The starting design is an 82-residue minibinder that lays two helices against the chemotaxis phosphatase CheX-like domain-containing protein of an unclassified Helicobacter. Every structure here is computed, and every statement about binding is a prediction that no experiment has tested.

Target sequence: MEILQKALLCAIKDTLNVSMIEDKIPLKRAFVSKIRLDSRTFYIATNKALLLKFALDFLNEENPSNDTLIDISKEMANIAIGKAKVLYEESGIVLKLGIPEFIGNKIINNYNKCIGYKSQNMRCSIYEI

Starting binder: MRPRTLREAERAVREARRKLEDGKRRARDRLQELRSDYAHSDDPEAIEYIEEFQNKMDDRIARNERKLAEAEEELREARRRQ

On the binder's first helix, Lys19 and Arg26 meet the target around Phe58 and Asn60, Arg30 pairs with target Glu75, and Asp37 and Tyr38 lie along the target loop beginning at Leu97. On the second helix, Tyr49 covers target Ile99 and Pro100, Met57 rests on target Leu59, and Lys56, Arg60 and Arg63 form salt bridges with target Asp71 or Glu61. All swaps are in the binder.

The first trial puts leucine in place of Lys56 and asparagine in place of Asp58. Computed binding goes down sharply. Leu56 reaches target Leu59 but gives up the salt bridge to target Asp71, while position 58 makes no lasting contact in either form. The lost charge pair is the likelier cause, though a few contacts shift elsewhere too.

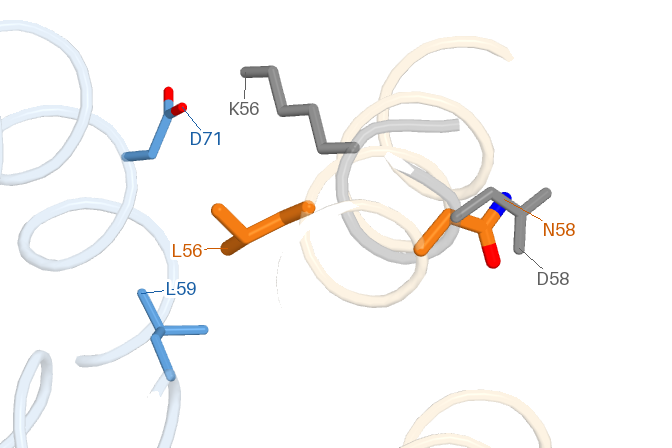
Leu56 and Asn58 with target Leu59 and Asp71; in close-ups, old side chains are gray, new ones orange and target residues blue. Dashes in these pictures mark polar contacts in a single prediction; the discussion ignores those that don't recur across predictions.

Next come lysine in place of Leu34 and leucine in place of Tyr49, and computed binding goes up. Leu34 only grazed target Asn78, whereas Lys34 hydrogen-bonds to it and forms a salt bridge with target Glu75. A long, charged side chain appears to suit this polar patch. Leu49 keeps target Pro100 but loses Ile99, which binder Glu45 now touches. Both swaps enter the running best.

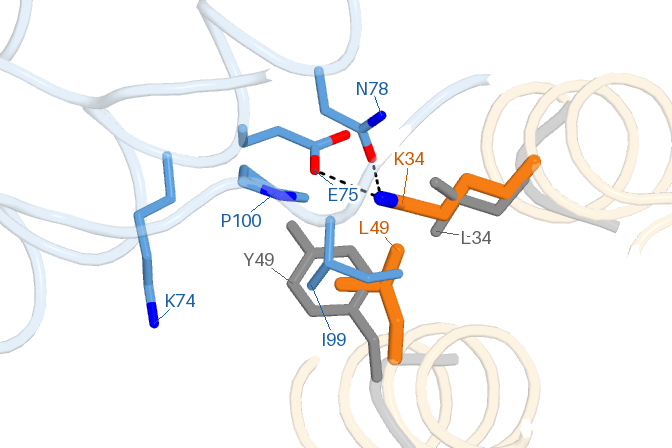
Lys34 and Leu49 with target Glu75, Asn78, Ile99 and Pro100.

Asparagine in place of Arg30, alanine in place of Lys56 and glutamine in place of Lys67 are together computed to be very unfavorable. No reliable bound arrangement emerges. Arg30 had engaged target Glu75, Asn78 and Ile79, Lys56 had paired with target Asp71, and Lys67 only brushed target Asn60. Stripping positive charge from opposite these acids plausibly explains the drop.

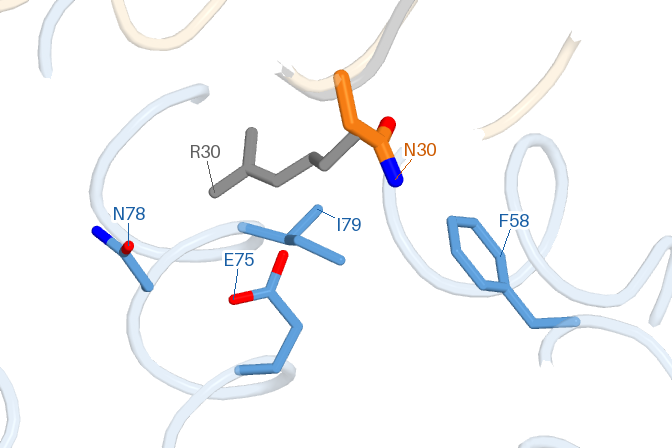
Asn30, laid onto the earlier design's pose, with target Glu75, Asn78 and Ile79.

With glycine in place of Ala46 and glutamine in place of Arg60, computed binding goes down steeply, and the binder's placement becomes uncertain. Arg60 had lain across target Leu59 and paired with Glu61, a charge pairing glutamine cannot supply. Ala46 hardly met target Ile99, but glycine may loosen its helix, so either swap could be responsible.

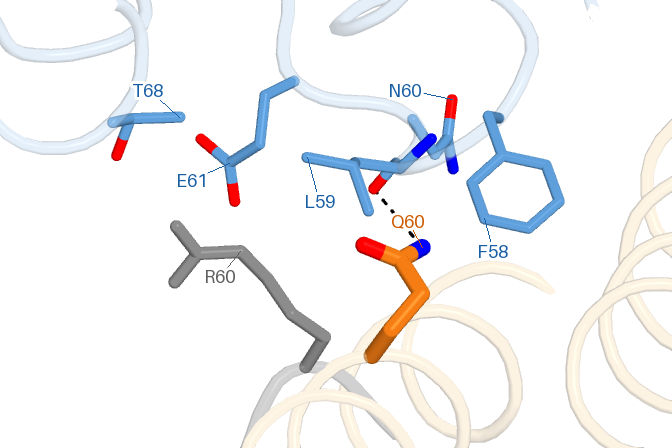
Gln60 with target Leu59, Asn60, Glu61 and Thr68.

The fifth trial places leucine in place of Tyr38 and isoleucine in place of Lys67. The pair is computed to be strongly unfavorable, with no trustworthy model of the complex. Tyr38 had fitted against target Leu97 and Ile99 while hydrogen-bonding to Asn78 and the Gly98 backbone. Leucine has neither its ring nor its hydroxyl, probably a greater loss than Lys67's glancing contact with target Asn60.

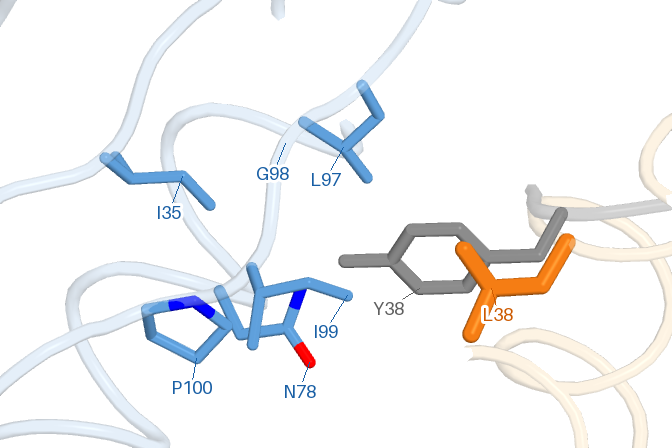
Leu38, laid onto the earlier design's pose, with target Asn78, Leu97, Gly98 and Ile99.

Leucine in place of Asp37, with lysine in place of Arg63, leaves computed binding about level. Leu37 keeps the contact with target Leu97 and adds Gly82 and Lys85. Lys63 forms a salt bridge with target Glu61, where the arginine had touched that residue and hydrogen-bonded to the Asn60 backbone. The wider contact brings no net gain, and the running best stands.

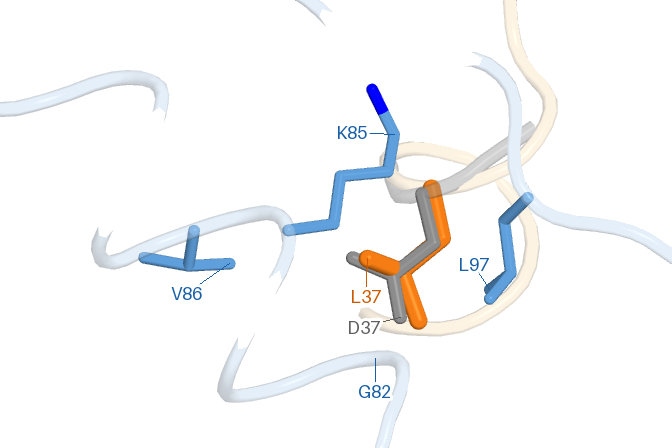
Leu37 with target Gly82, Lys85, Val86 and Leu97.

For serine in place of Asp37 and tryptophan in place of Glu45, computed binding goes down. Ser37 leaves target Leu97 and makes a backbone hydrogen bond with Lys85. Trp45 touches target Ile99, as the glutamate did, so its bulk finds no new partner. Losing the Leu97 contact may contribute.

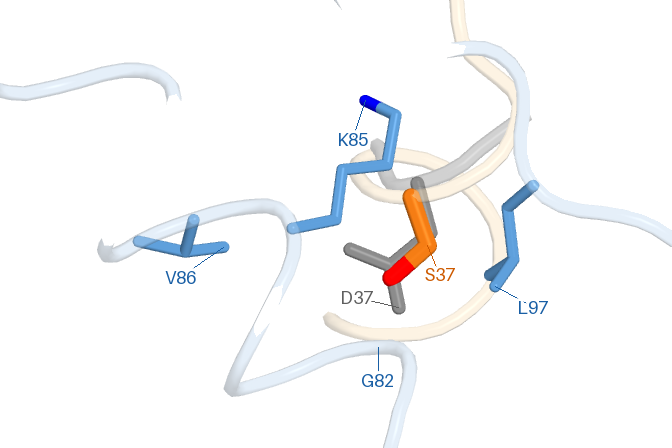
Ser37 with target Gly82, Lys85, Val86 and Leu97.

Histidine in place of Ala46 and glutamine in place of Met57 send computed binding far down. The complex can no longer be modelled with confidence. Met57 had given target Leu59 a nonpolar partner, a role polar glutamine should fill poorly. Histidine might also crowd target Ile99, which the alanine just reached.

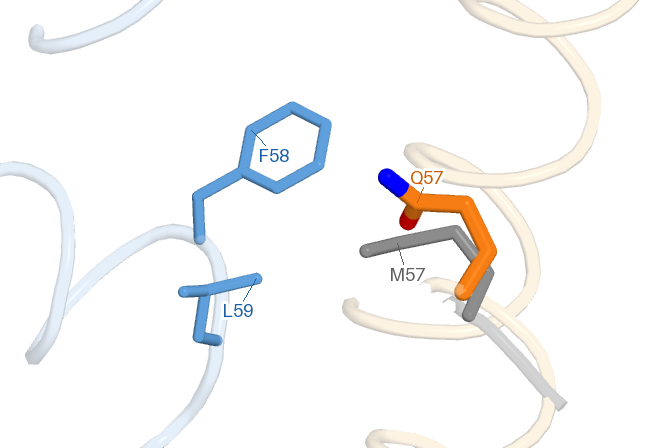
Gln57, laid onto the earlier design's pose, with target Phe58 and Leu59.

The ninth trial puts phenylalanine in place of Arg26 and tyrosine in place of Leu49, a combination computed to be favorable. Arg26 touched target Phe58, and Phe26 reaches Phe54 as well, bringing a ring to an aromatic patch. The restored Tyr49 extends from target Pro100 to Ile99 and hydrogen-bonds to Asn78. Binder Arg60 also gains a salt bridge with target Asp71. Both swaps are carried forward, their separate shares unknown.

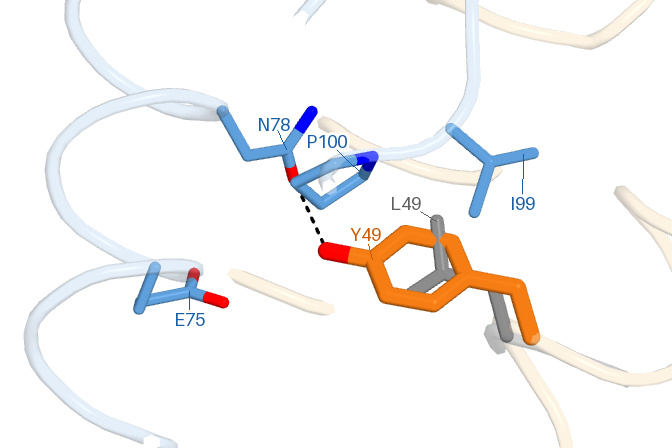
Tyr49 with target Glu75, Asn78, Ile99 and Pro100.

Computed binding goes down heavily with isoleucine in place of Arg30, tryptophan in place of Tyr38 and leucine in place of Asn64. No dependable docking remains. Isoleucine cannot reproduce Arg30's bonds to target Glu75 and Asn78, tryptophan lacks the tyrosine hydroxyl beside target Asn78 and Gly98, and leucine cannot keep Asn64's hydrogen bond to target Asn60. These losses cannot be weighed individually.

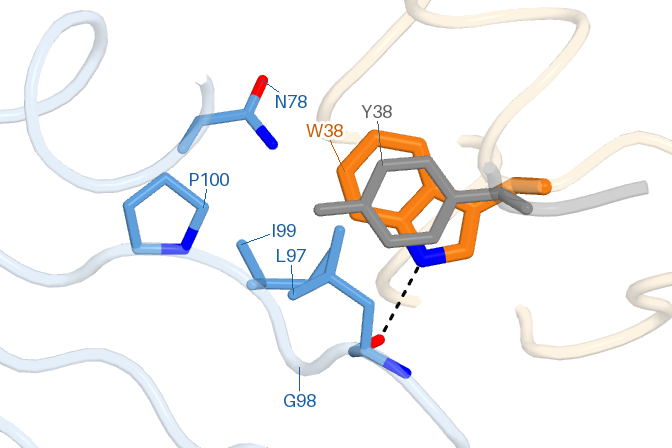
Trp38 with target Asn78, Leu97, Gly98 and Ile99.

Glutamine in place of Gly23, valine in place of Ala46 and lysine in place of Arg63 leave computed binding essentially unchanged. Gln23 only skims target Phe58 and Leu59, Val46 meets target Ile99 more fully, and Lys63 loses the arginine's hold on target Glu61. That salt bridge seems dispensable, unless the other swaps offset its loss. None is kept.

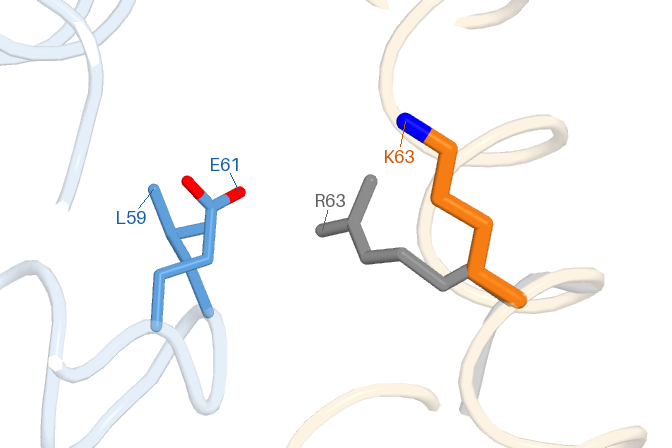
Lys63 with target Leu59 and Glu61.

The twelfth trial combines asparagine in place of Asp37, valine in place of Phe53 and glutamate in place of Lys56, and it is computed to be unfavorable. Asn37 preserves the contact with target Leu97, but the smaller Val53 loses target Glu75. Glu56 sets a negative charge beside target Asp71, probably turning attraction into repulsion. Binder Tyr49 and Met57 also lose contacts with target Asn78 and Leu59, respectively.

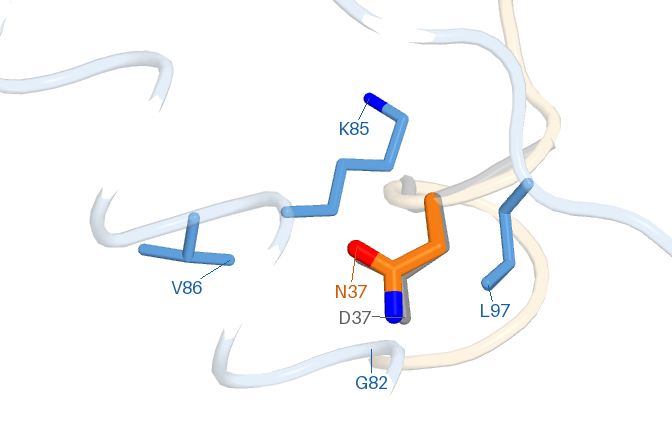
Asn37 with target Gly82, Lys85, Val86 and Leu97.

With proline in place of Lys34 and phenylalanine in place of Tyr38, computed binding goes a long way down, leaving no credible bound position. Proline removes Lys34's bonds to target Glu75 and Asn78 and may distort the first helix. Phenylalanine keeps the ring but lacks the hydroxyl for hydrogen bonding near target Asn78 and Gly98. Either could account for the result.

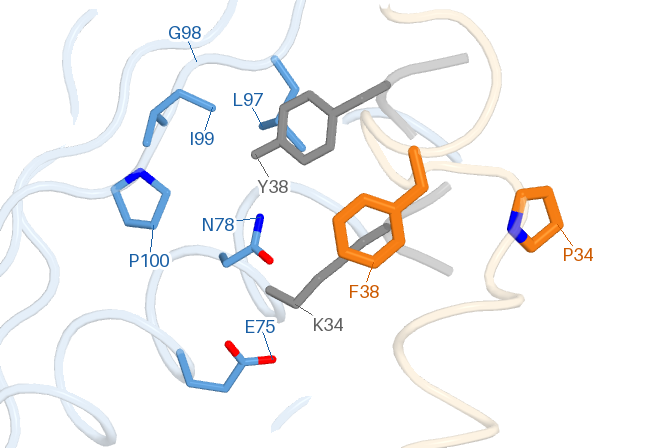
Pro34 and Phe38, laid onto the earlier design's pose, with target Glu75, Asn78 and Gly98.

Then come arginine in place of Lys19, valine in place of Asp22 and methionine in place of Asn64. Computed binding goes up. Lys19 simply touched target Asn60, while Arg19 also hydrogen-bonds to it and to the Leu56 backbone. Val22 meets target Phe58, where the aspartate had no stable partner. Met64 trades a hydrogen bond to target Asn60 for close contact with Leu59 and Asn60, and binder Phe26 now reaches Leu59 too. Fuller burial of this nonpolar patch likely helps, and all three swaps join the running best.

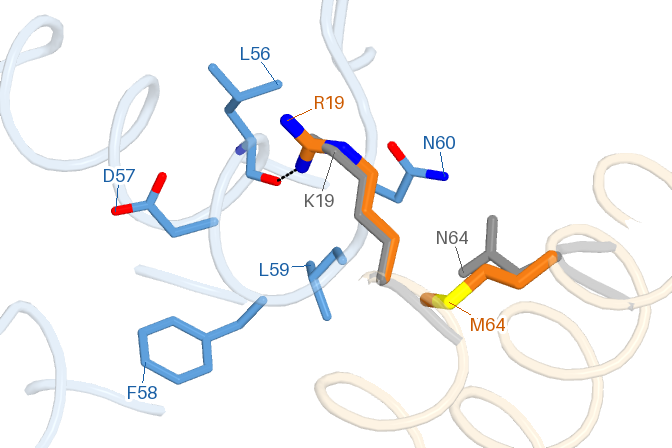
Arg19 and Met64 with target Leu56, Phe58, Leu59 and Asn60.

Glutamine in place of Gly23, leucine in place of Asp37 and glutamate in place of His40 are computed to be unfavorable. Gln23 again skims target Phe58 and Leu59, Leu37 again adds target Gly82 and Lys85, and loop position 40 stays out of contact. Elsewhere, binder Val22 loses target Phe58, Tyr49 its hydrogen bond to target Asn78, and Phe53 target Glu75. The swapped residues' own contacts do not explain the decline.

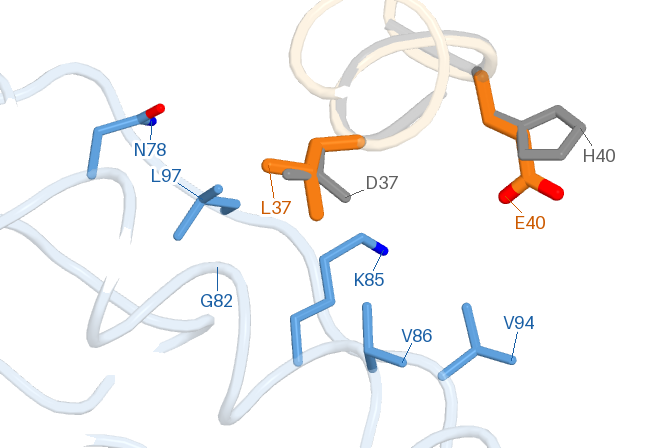
Leu37 and Glu40 with target Gly82, Lys85, Val94 and Leu97.

The sixteenth trial pairs glutamate in place of Arg11 with leucine in place of Asp37, and computed binding holds roughly steady. Position 11 does not engage the target either way. Leu37 spreads over target Gly82, Lys85 and Leu97, while binder Tyr49 loses its hydrogen bond to target Asn78. Extra nonpolar contact here again yields no net benefit, and neither swap is kept.

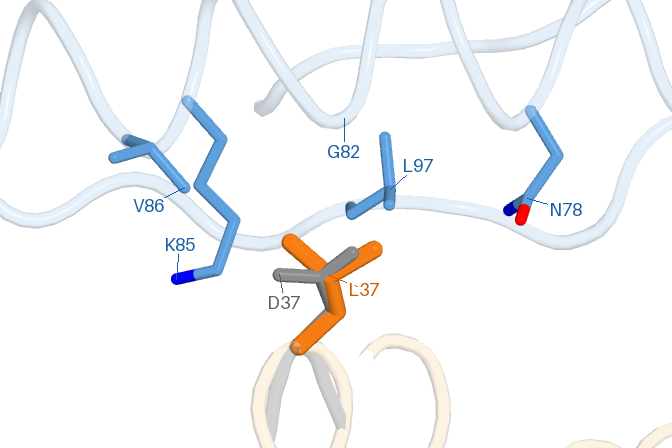
Leu37 with target Asn78, Gly82, Lys85 and Leu97.

The overall best is the design from the fourteenth trial, which differs from the start by Arg19, Val22, Phe26, Lys34 and Met64. Its interface is confidently predicted, and its computed binding is far above the starting design's.

Final binder: MRPRTLREAERAVREARRRLEVGKRFARDRLQEKRSDYAHSDDPEAIEYIEEFQNKMDDRIARMERKLAEAEEELREARRRQ

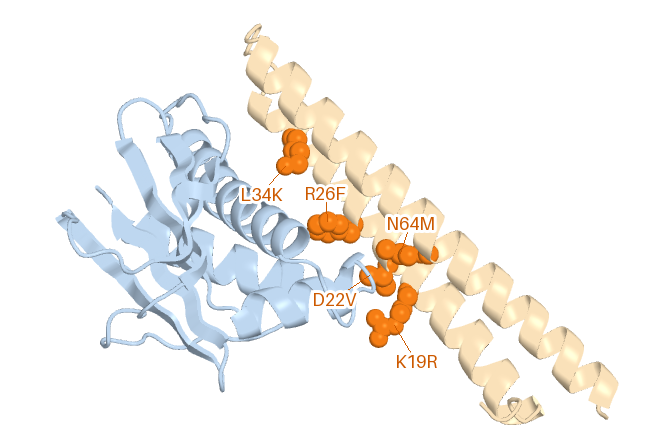
The final complex, with the target pale blue, the binder pale orange and side chains that differ from the start as orange spheres.

Since the swaps came in groups, the lessons for single positions are inferences. The predictions favor nonpolar cover for target Phe54, Phe58 and Leu59, supplied by binder Val22, Phe26, Met57 and Met64, with Arg19 hydrogen-bonding at the edge. They favor long, positive side chains opposite the target's acids: binder Arg30 and Lys34 at Glu75, and Lys56 and Arg60 at Asp71 and Glu61. Along target Leu97 to Pro100, they favor tyrosine at binder positions 38 and 49, combining ring contact with hydrogen bonds to target Asn78, although a design with Leu49 also gained.

Leucine at binder position 37 and lysine at 63 appear tolerated but offer no predicted advantage. The predictions argue against removing or reversing the positive charges at 30, 34, 56 and 60, replacing Tyr38, making position 57 polar, or introducing proline or glycine into the contacting helices.